# Reading a nanobody interface with a Photobacterium metal-binding protein

The target is a metal-binding protein from Photobacterium, or possibly one domain of it. The site combines a helical surface with a neighboring strand and loops.

Target sequence: MNTFHAHDILNLLIESDTPYTLATLKTEVVDKFGADATFYTCKLKDLSIEQLLQFFVEKNKVTINDDIVTANIANMCHH

Starting nanobody (VHH) sequence: QVQLQESGGGLVQPGGSLRLSCAASGDISGFQMTGWYRQSPGKQRELVATILGRSLTNHVYSVKGRFTISRENAKNAWYLQMNSLKPEDTGVYYCHAIKNEDNGSWGQGTQVTVSS

The two are predicted to dock like this:
């Protein structure tokens, strides 16, 4: 099972020419990283994509409006 | 600030079912996240289930397959169907929502007690 940095998901959102919905983002994540991919942050590990997106909303890393997912670039990573 | 009110708690035997409801004071169609948390005596409040946007659900492992979160925008409400209840599910259940950004809103809680 492969694990990826949470920033890879933020990069997908930032680099996309078209907006992702929650549904299209989940499909893209499965296509790029695999159905069993997990994600980690500086402090959290073994997150599913759903758990990661929940974390991003709670920390204002993303905003969800009408199921469209937008990254908040100013709040990316702190060390 | 939107007001949230839980209902549907109570006393139930192990293996039983309950359905919790959260009523919001206003339109929920734009909410980023809606969910349910619980707090057992002496412990921190912990996640049970959430819906991101309109339909993307997340359940913690201990309730997956037994609990189902759902949301009805037309009724400004969301629900937690709890089946196959166990004594360890006992606690105060709080509904939670994030509409715009940080902090979110909480209900006052409803007691769920699973005991024979």
């Amino acid at each position: 099972m492969n694990t990826f940095h949470a920033h890879d998901i933020l990069n997908l959102l930032i680099e996309s020419d078209t907006p992702y919905t929650l549904a299209t983002l989940k499909t893209e994540v499965v296509d790029k990283f695999g159905a069993d991919a997990t994600f980690y942050t500086c402090k959290l590990k073994d997150l599913s994509i759903e758990q990661l997106l929940q974390f991003f909303v709670e920390k204002n890393k993303v905003t969800i409006n009408d199921d469209i997912v937008t990254a908040n670039i100013a709040n990316m990573c702190h060390h | 600030q939107v007001q949230l009110q839980e209902s549907g708690g109570g006393l139930v035997q192990p293996g039983g079912s309950l359905r919790l409801s959260c009523a919001a004071s206003g339109d929920i169609s734009g909410f980023q996240m809606t969910g349910w948390y619980r707090q057992s005596p002496g412990k921190q409040r912990e996640l049970v289930a959430t819906i991101l946007g309109r339909s993307l659900t997340n359940h913690v492992y201990s309730v997956k397959g037994r609990f189902t979160i759902s949301r009805e925008n037309a009724k400004n409400a969301w629900y937690l169907q709890m089946n196959s209840l166990k004594p360890e599910d006992t606690g105060v259940y709080y509904c939670h929502a994030i509409k715009n950004e940080d902090n979110g809103s909480w209900g006052q809680g409803t007691q769920v007690t699973v005991s024979s």

Numbering runs sequentially along each chain, without an antibody scheme. The binder's three variable loops, CDR1 to CDR3, and part of its framework gather around the target's helix from Glu50 to Glu58. Every structure and binding effect here is a computed estimate, untested by experiment. The starting sequence is our first working design.

## 1. p.Thr50Ser + p.Leu56Gly

In CDR2, Thr50 hydrogen-bonds to target Gln54, and Leu56 rests against target Leu22 and Glu50. Would trimming both leave binding unaffected?

No, predicted binding drops sharply, and no reliable pose emerges. Lost nonpolar surface may be responsible, though we cannot say which substitution matters more.

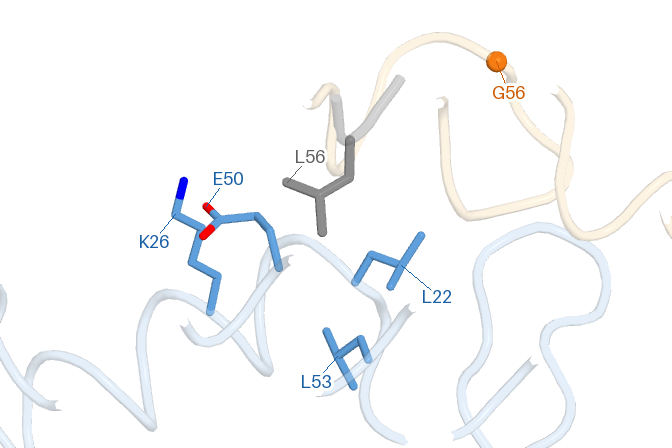
Here p.Leu56Gly is laid onto the earlier pose near target Leu22 and Glu50, with the old side chain gray, the new residue orange and target residues blue. Each close-up shows one of several predicted models, with close polar atoms joined by dashes; a bond that most other predictions lack is treated as absent in the text.

## 2. p.Met33Arg

Met33, in CDR1, lies against target Gln54 and Glu58. Can you tell me whether arginine here gains or loses affinity?

It loses a great deal of predicted affinity, and its placement is uncertain. Despite the nearby glutamate, a long, charged side chain may be too costly to bury here.

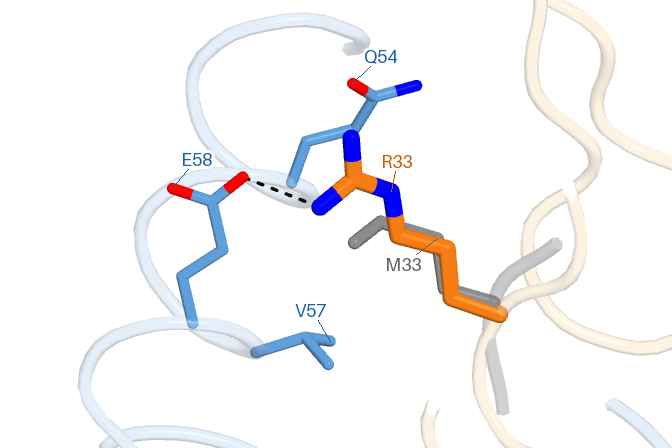
The p.Met33Arg substitution appears beside target Gln54, Val57 and Glu58.

## 3. p.Phe31Tyr

Phe31, in CDR1, makes no lasting contact with the target. Is adding a hydroxyl worth pursuing?

Not for binding, which is predicted to stay about the same, so we keep phenylalanine. Tyr31 also stays off the target, probably explaining the indifference. Elsewhere, binder Ser55 gains a hydrogen bond to target Asp67, while binder Leu52 leaves target Ile64.

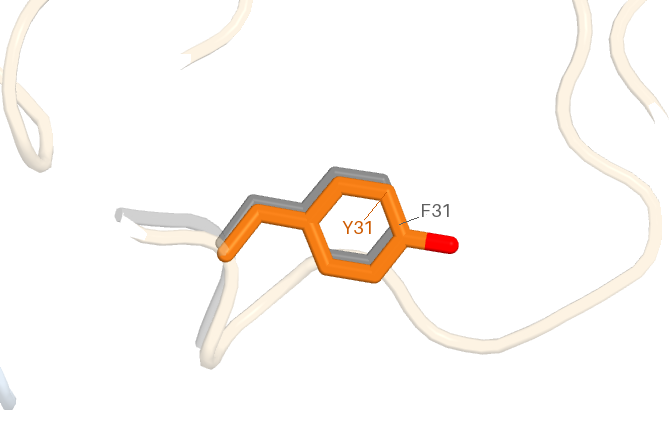
This view shows p.Phe31Tyr, with no target residue close enough to draw.

## 4. p.Gln32Asn + p.Leu56Ser

CDR1's Gln32 touches target Val57, Thr63 and Ile64, hydrogen-bonding to the Ile64 backbone. Binder Leu56 covers target Leu22 and Glu50. Is it true that shortening both changes nothing?

No, modeled binding falls steeply, with no dependable pose. Asparagine may not reach the strand, and serine offers little hydrophobic surface; either could be responsible.

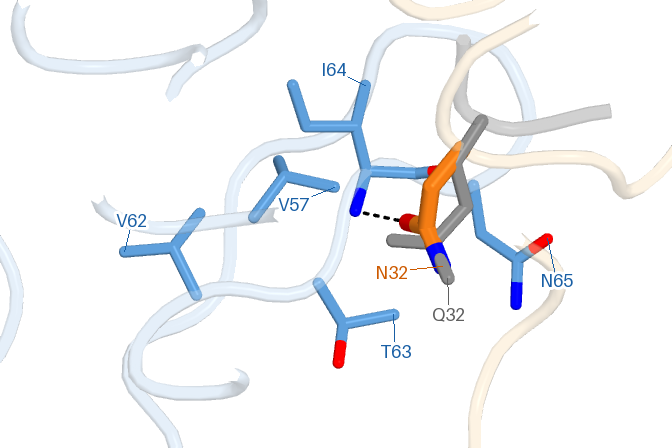
The p.Gln32Asn substitution is shown near target Val57, Thr63 and Ile64.

## 5. p.Met33Leu

Return to binder Met33, against target Gln54 and Glu58. Does leucine gain or lose affinity?

It gains predicted affinity and enters the working design. Leu33 keeps target Gln54 but gives up Glu58, while binder Leu52 picks up target Val57 and binder Asn58 picks up target Gln51. A shorter, less flexible hydrophobic residue may let its neighbors settle closer.

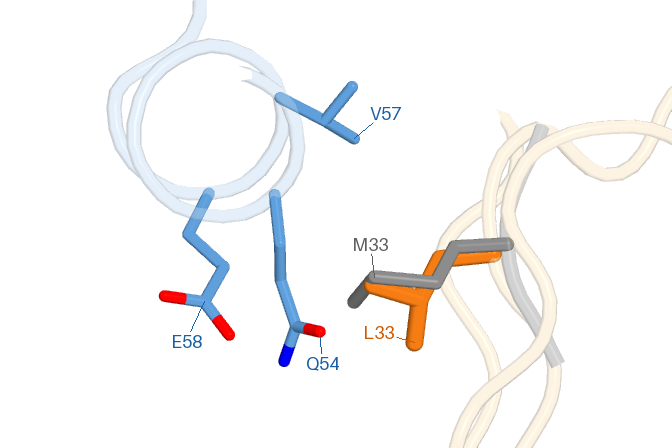
Target Gln54, Val57 and Glu58 are drawn around p.Met33Leu.

## 6. p.Leu52Ile + p.Ile98Arg

CDR2's Leu52 contacts target Leu53, Gln54, Val57 and Ile64; CDR3's Ile98 contacts target Val57 and Glu58. Is this variant worth pursuing?

Yes, it is predicted to bind better, and both substitutions carry forward. Ile52 meets target Leu22, Glu50 and Gln54. Arg98 hydrogen-bonds to target Asn60 and the backbone of Val57 and Glu58, and binder Leu33 now reaches target Val57. Arginine plausibly suits the exposed carbonyls at the helix end, but neither substitution can claim the gain alone.

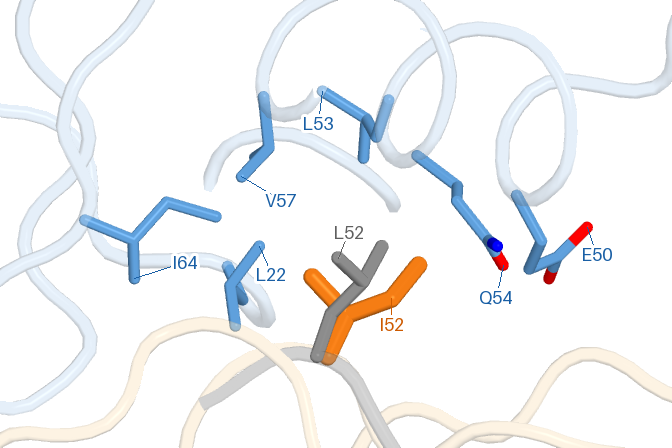
The p.Leu52Ile substitution is shown among target Leu22, Glu50, Leu53, Gln54, Val57 and Ile64.

## 7. p.Leu33Tyr + p.Arg98His

Binder Leu33 sits on target Gln54 and Val57, while binder Arg98 bonds to the helix end. Would two ring side chains leave binding unaffected?

No, computed binding is far weaker. Tyr33 adds a hydrogen bond to target Glu58, but His98 merely touches target Val57. Losing arginine's hydrogen bonds may outweigh the addition, or tyrosine may itself fit poorly.

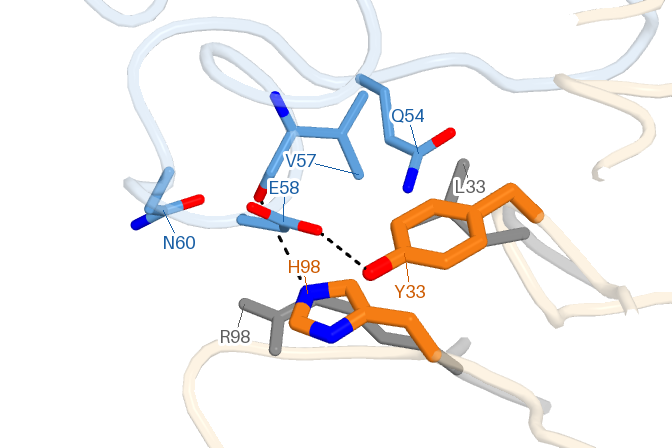
Here p.Leu33Tyr + p.Arg98His appears with target Gln54, Val57, Glu58 and Asn60.

## 8. p.Leu56Phe + p.Glu101Phe

Binder Leu56 touches target Leu22 and Glu50, and CDR3's Glu101 touches target Asn60. Which way does affinity move with two phenylalanines?

Predicted affinity goes down. Yet Phe56 extends to target Lys26 and Leu53, and Phe101 hydrogen-bonds through its backbone to target Asn60. Binder Ile52 trades target Glu50 for Leu53. These broader contacts do not explain the loss.

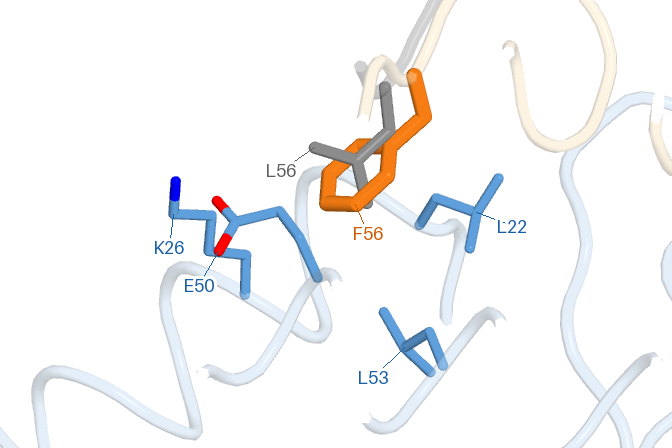
Target Leu22, Lys26, Glu50 and Leu53 are shown with p.Leu56Phe.

## 9. p.Gln32Tyr + p.Thr57Asn

Binder Gln32 contacts target Val57 and Thr63 and bonds to the Ile64 backbone; CDR2's Thr57 only grazes target Glu50. Should we pursue this pair?

No, it is predicted to bind far worse and cannot be placed reliably. A bulky ring probably cannot reproduce glutamine's bond to the strand, although Asn57 may contribute to the loss.

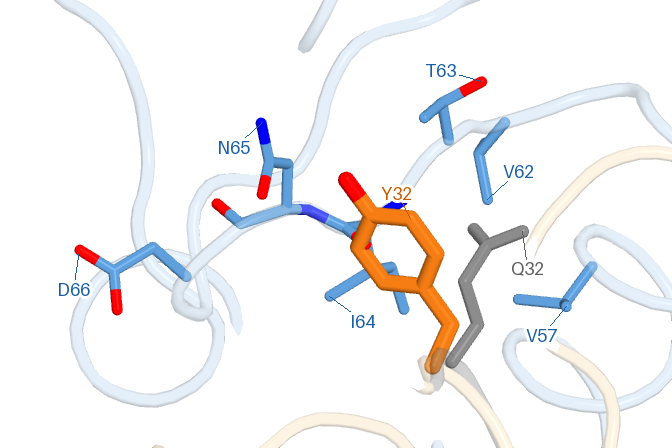
The p.Gln32Tyr substitution is overlaid on the earlier pose near target Val57, Thr63 and Ile64.

## 10. p.Gly53Ile + p.Asn100Arg

CDR2's Gly53 brushes target Leu22, Ile64 and Asp67, and CDR3's Asn100 brushes target Asn60. Is binding indifferent to enlarging both?

No, predicted binding drops heavily, leaving no trustworthy pose. Isoleucine may crowd the target or distort its own loop, though we cannot separate its effect from arginine's.

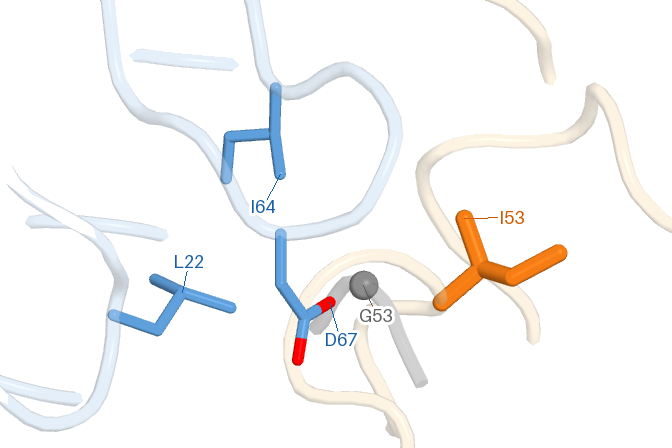
Here p.Gly53Ile is superimposed on the earlier pose beside target Leu22, Ile64 and Asp67.

## 11. p.Leu56Met

Binder Leu56 still rests on target Leu22 and Glu50. Would you say methionine gains or loses affinity?

It gains in the prediction and joins the working design. Met56 keeps those partners and adds target Leu53. Its flexible, unbranched chain probably reaches further across this hydrophobic patch without the bulk of a ring.

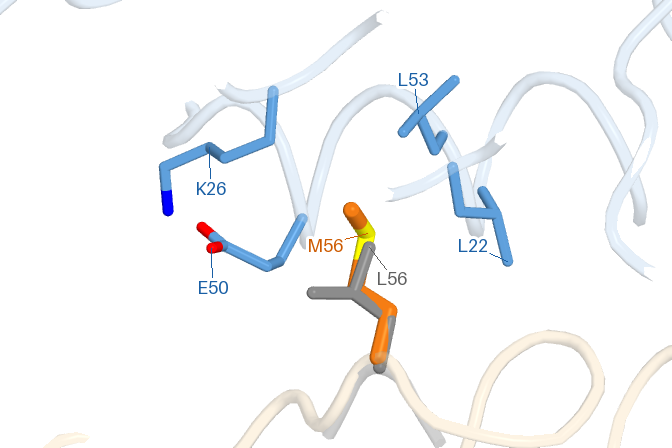
The p.Leu56Met substitution appears with target Leu22, Lys26, Glu50 and Leu53.

## 12. p.Phe31Tyr + p.Thr34Leu

Neither Phe31 nor Thr34, both in CDR1, touches the target consistently. Is changing them worthwhile?

Yes, modeled binding improves, and we keep both. The new residues also lack steady contact, but binder Gln32 regains packing against target Ile64, and binder Arg98 settles against target Val57. This suggests an indirect effect on loop shape. Tyrosine alone is neutral in variant 3, which points toward Leu34 or the combination.

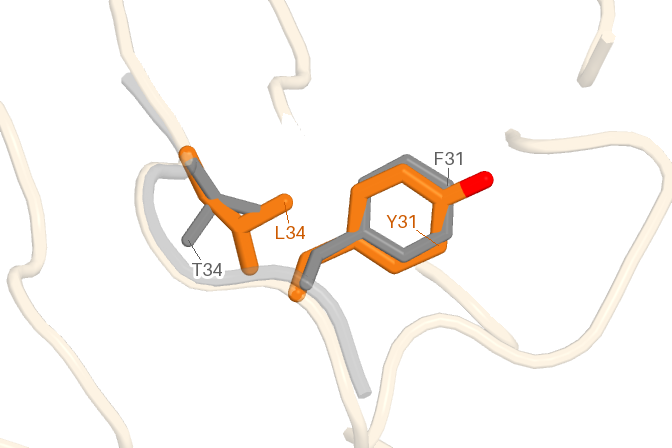
This view shows p.Phe31Tyr + p.Thr34Leu, with no target residue near enough to draw.

## 13. p.Arg54Lys

CDR2's Arg54 forms a salt bridge with target Asp66, and its backbone hydrogen-bonds to target Asp67. Would lysine leave binding unaffected?

Yes, essentially, according to the prediction, so arginine stays. Lys54 reproduces these interactions, as we might expect from another long, positive side chain.

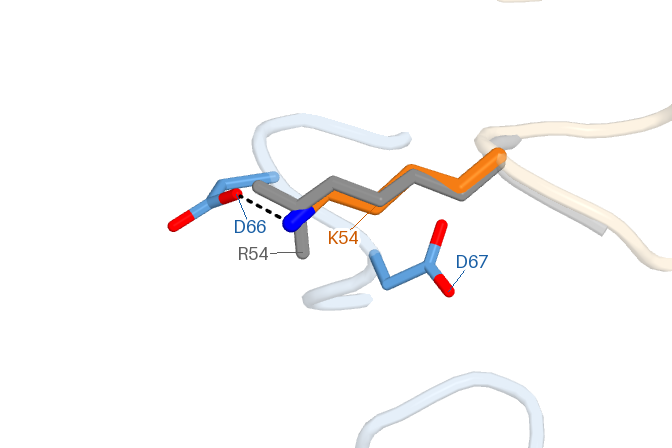
Target Asp66 and Asp67 are drawn beside p.Arg54Lys.

## 14. p.Gln32Leu + p.Glu101Leu

Binder Gln32 lies against target Val57, Thr63 and Ile64, bonded to the strand backbone; binder Glu101 touches target Asn60. Do two leucines raise or lower affinity?

They lower predicted affinity greatly, and the pose is unresolved. Leucine's side chain cannot hydrogen-bond to the strand, a plausible cause, although every substitution of Gln32 so far comes with a second change.

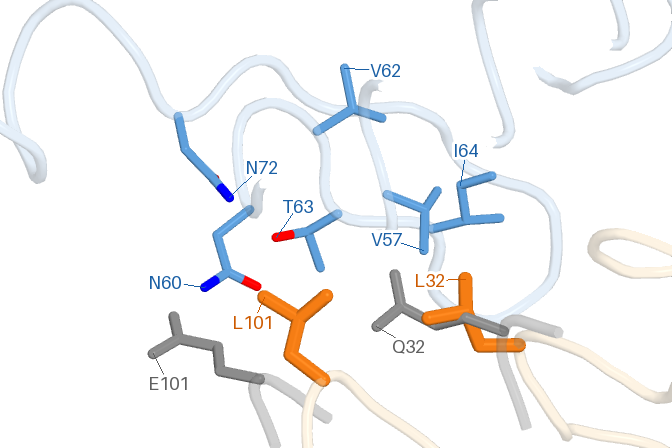
Here p.Gln32Leu + p.Glu101Leu appears with target Val57, Asn60, Thr63 and Ile64.

## 15. p.Gly53Lys

Binder Gly53 makes only glancing contact with target Leu22, Ile64 and Asp67. Is a positive charge near that aspartate worth pursuing?

No, expected binding is far worse, with no convincing pose. This substitution stands alone, suggesting that the position lacks room or needs glycine's backbone freedom.

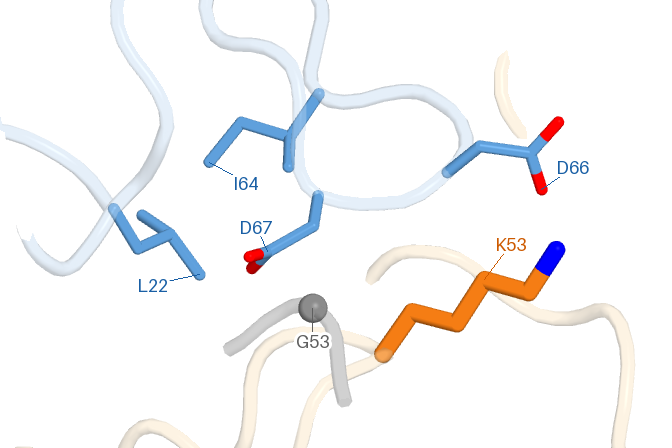
The p.Gly53Lys substitution is shown near target Leu22, Ile64, Asp66 and Asp67.

## 16. p.Leu33Trp + p.Arg98Asp

Binder Leu33 contacts target Gln54 and Val57; binder Arg98 bonds to target Val57, Glu58 and Asn60. Would binding stay level with tryptophan and aspartate?

No, it is predicted to plunge, and no clear pose remains. Tryptophan may crowd the helix, while aspartate may be repelled by target Glu58 and the backbone carbonyls.

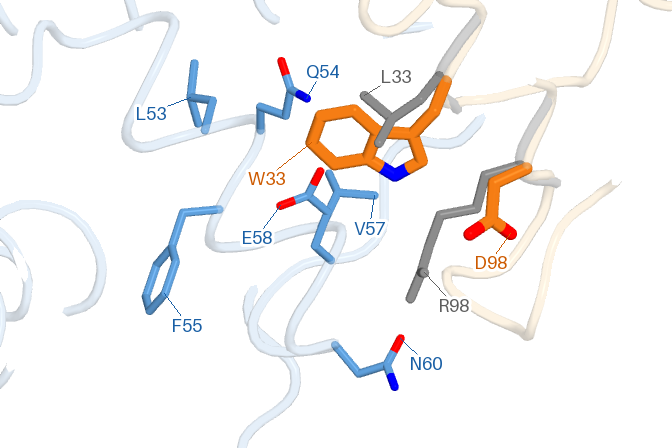
Here p.Leu33Trp + p.Arg98Asp is laid onto the earlier pose near target Gln54, Val57, Glu58 and Asn60.

## 17. p.Leu33Phe + p.Arg98Ser

Again we have binder Leu33 on the target helix and binder Arg98 bonded to its end. Do phenylalanine and serine gain or lose affinity?

They lose substantially in the model, and the pose shifts. Phe33 spreads to target Leu53 and Ile64, and Ser98 hydrogen-bonds to target Gln54 and Glu58. However, binder Gln32 leaves target Val57 and Thr63, and binder Thr50 loses its bond to target Gln54. The new contacts apparently cannot replace the old arrangement.

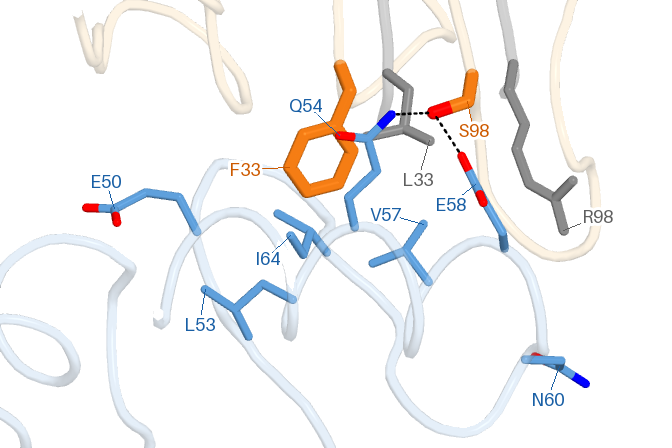
Target Leu53, Gln54, Val57, Glu58 and Ile64 are shown with p.Leu33Phe + p.Arg98Ser.

## 18. p.Arg54His

Binder Arg54 pairs with target Asp66 and bonds through its backbone to target Asp67. Is histidine worth pursuing?

Not for binding, which is predicted to be about unchanged; we retain arginine. His54 loses the salt bridge but keeps the backbone bond. Binder Ser55 gains a hydrogen bond to target Asp67, while binder Gln32 loses packing against target Ile64. The salt bridge therefore seems dispensable, or readily compensated.

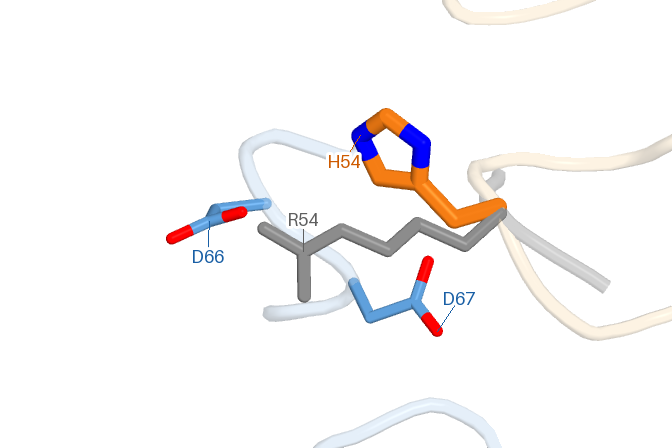
The p.Arg54His substitution appears beside target Asp66 and Asp67.

## 19. p.Gly53Ser

Binder Gly53 skims target Leu22, Ile64 and Asp67. Is it true that something as small as serine leaves binding unaffected?

No, predicted binding drops sharply. Ser53 touches target Ile64 and hydrogen-bonds to Asp67, but packing is lost between binder Gln32 and target Ile64, and between binder Ile52 and target Leu22. Even a small side chain seems to unseat its neighbors.

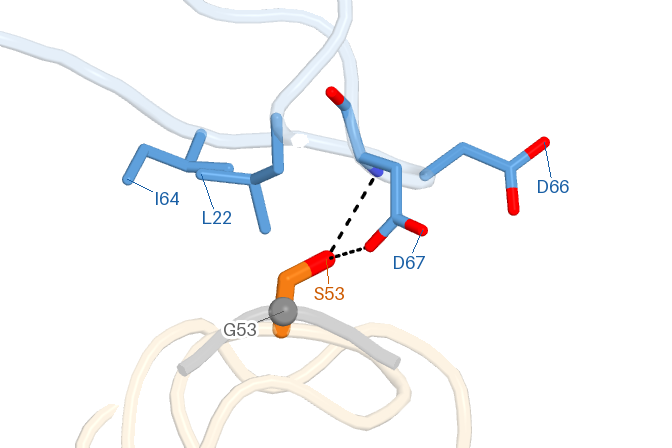
Target Leu22, Ile64, Asp66 and Asp67 are drawn around p.Gly53Ser.

## What this target wants

The best design is variant 12, predicted to bind far better than the start. It carries p.Phe31Tyr + p.Met33Leu + p.Thr34Leu + p.Leu52Ile + p.Leu56Met + p.Ile98Arg.

Final sequence: QVQLQESGGGLVQPGGSLRLSCAASGDISGYQLLGWYRQSPGKQRELVATIIGRSMTNHVYSVKGRFTISRENAKNAWYLQMNSLKPEDTGVYYCHARKNEDNGSWGQGTQVTVSS

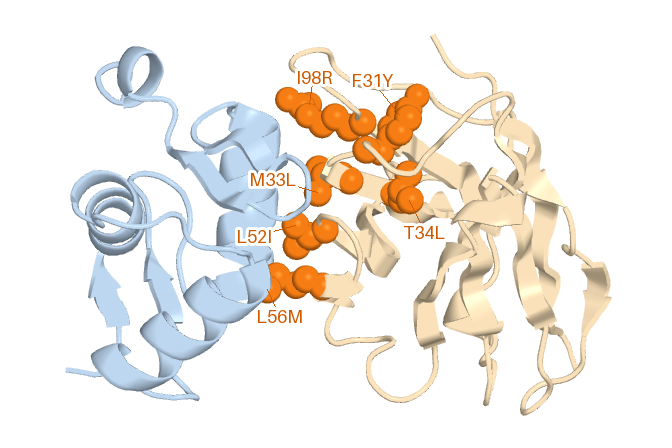
The final complex shows the target in pale blue and the binder in pale orange, with side chains that differ from the start as orange spheres.

The predictions favor moderately sized hydrophobic residues against the target's helical surface: binder Leu33 on target Gln54 and Val57, and binder Met56 on target Leu22, Glu50 and Leu53. Each is supported by a single substitution. Binder Ile52 packs alongside, though its support is shared with Arg98, and binder Tyr31 with Leu34 seems to help indirectly.

Around that packing, they favor polar side chains long enough to reach the target's backbone: binder Gln32 at the strand and binder Arg98 at the helix end, both judged from paired substitutions. Binder Thr50 and Asn58 hydrogen-bond to target Gln54. Binder position 54 reaches target Asp67 through its backbone and accepts arginine, lysine or histidine.

In the binder, the predictions argue against replacing Gly53 or placing arginine at 33 and, less directly, against aromatic rings at 33, very small residues or phenylalanine at 56, and giving up Gln32 or Arg98. Above all, they discourage adding a contact at the cost of the surrounding fit.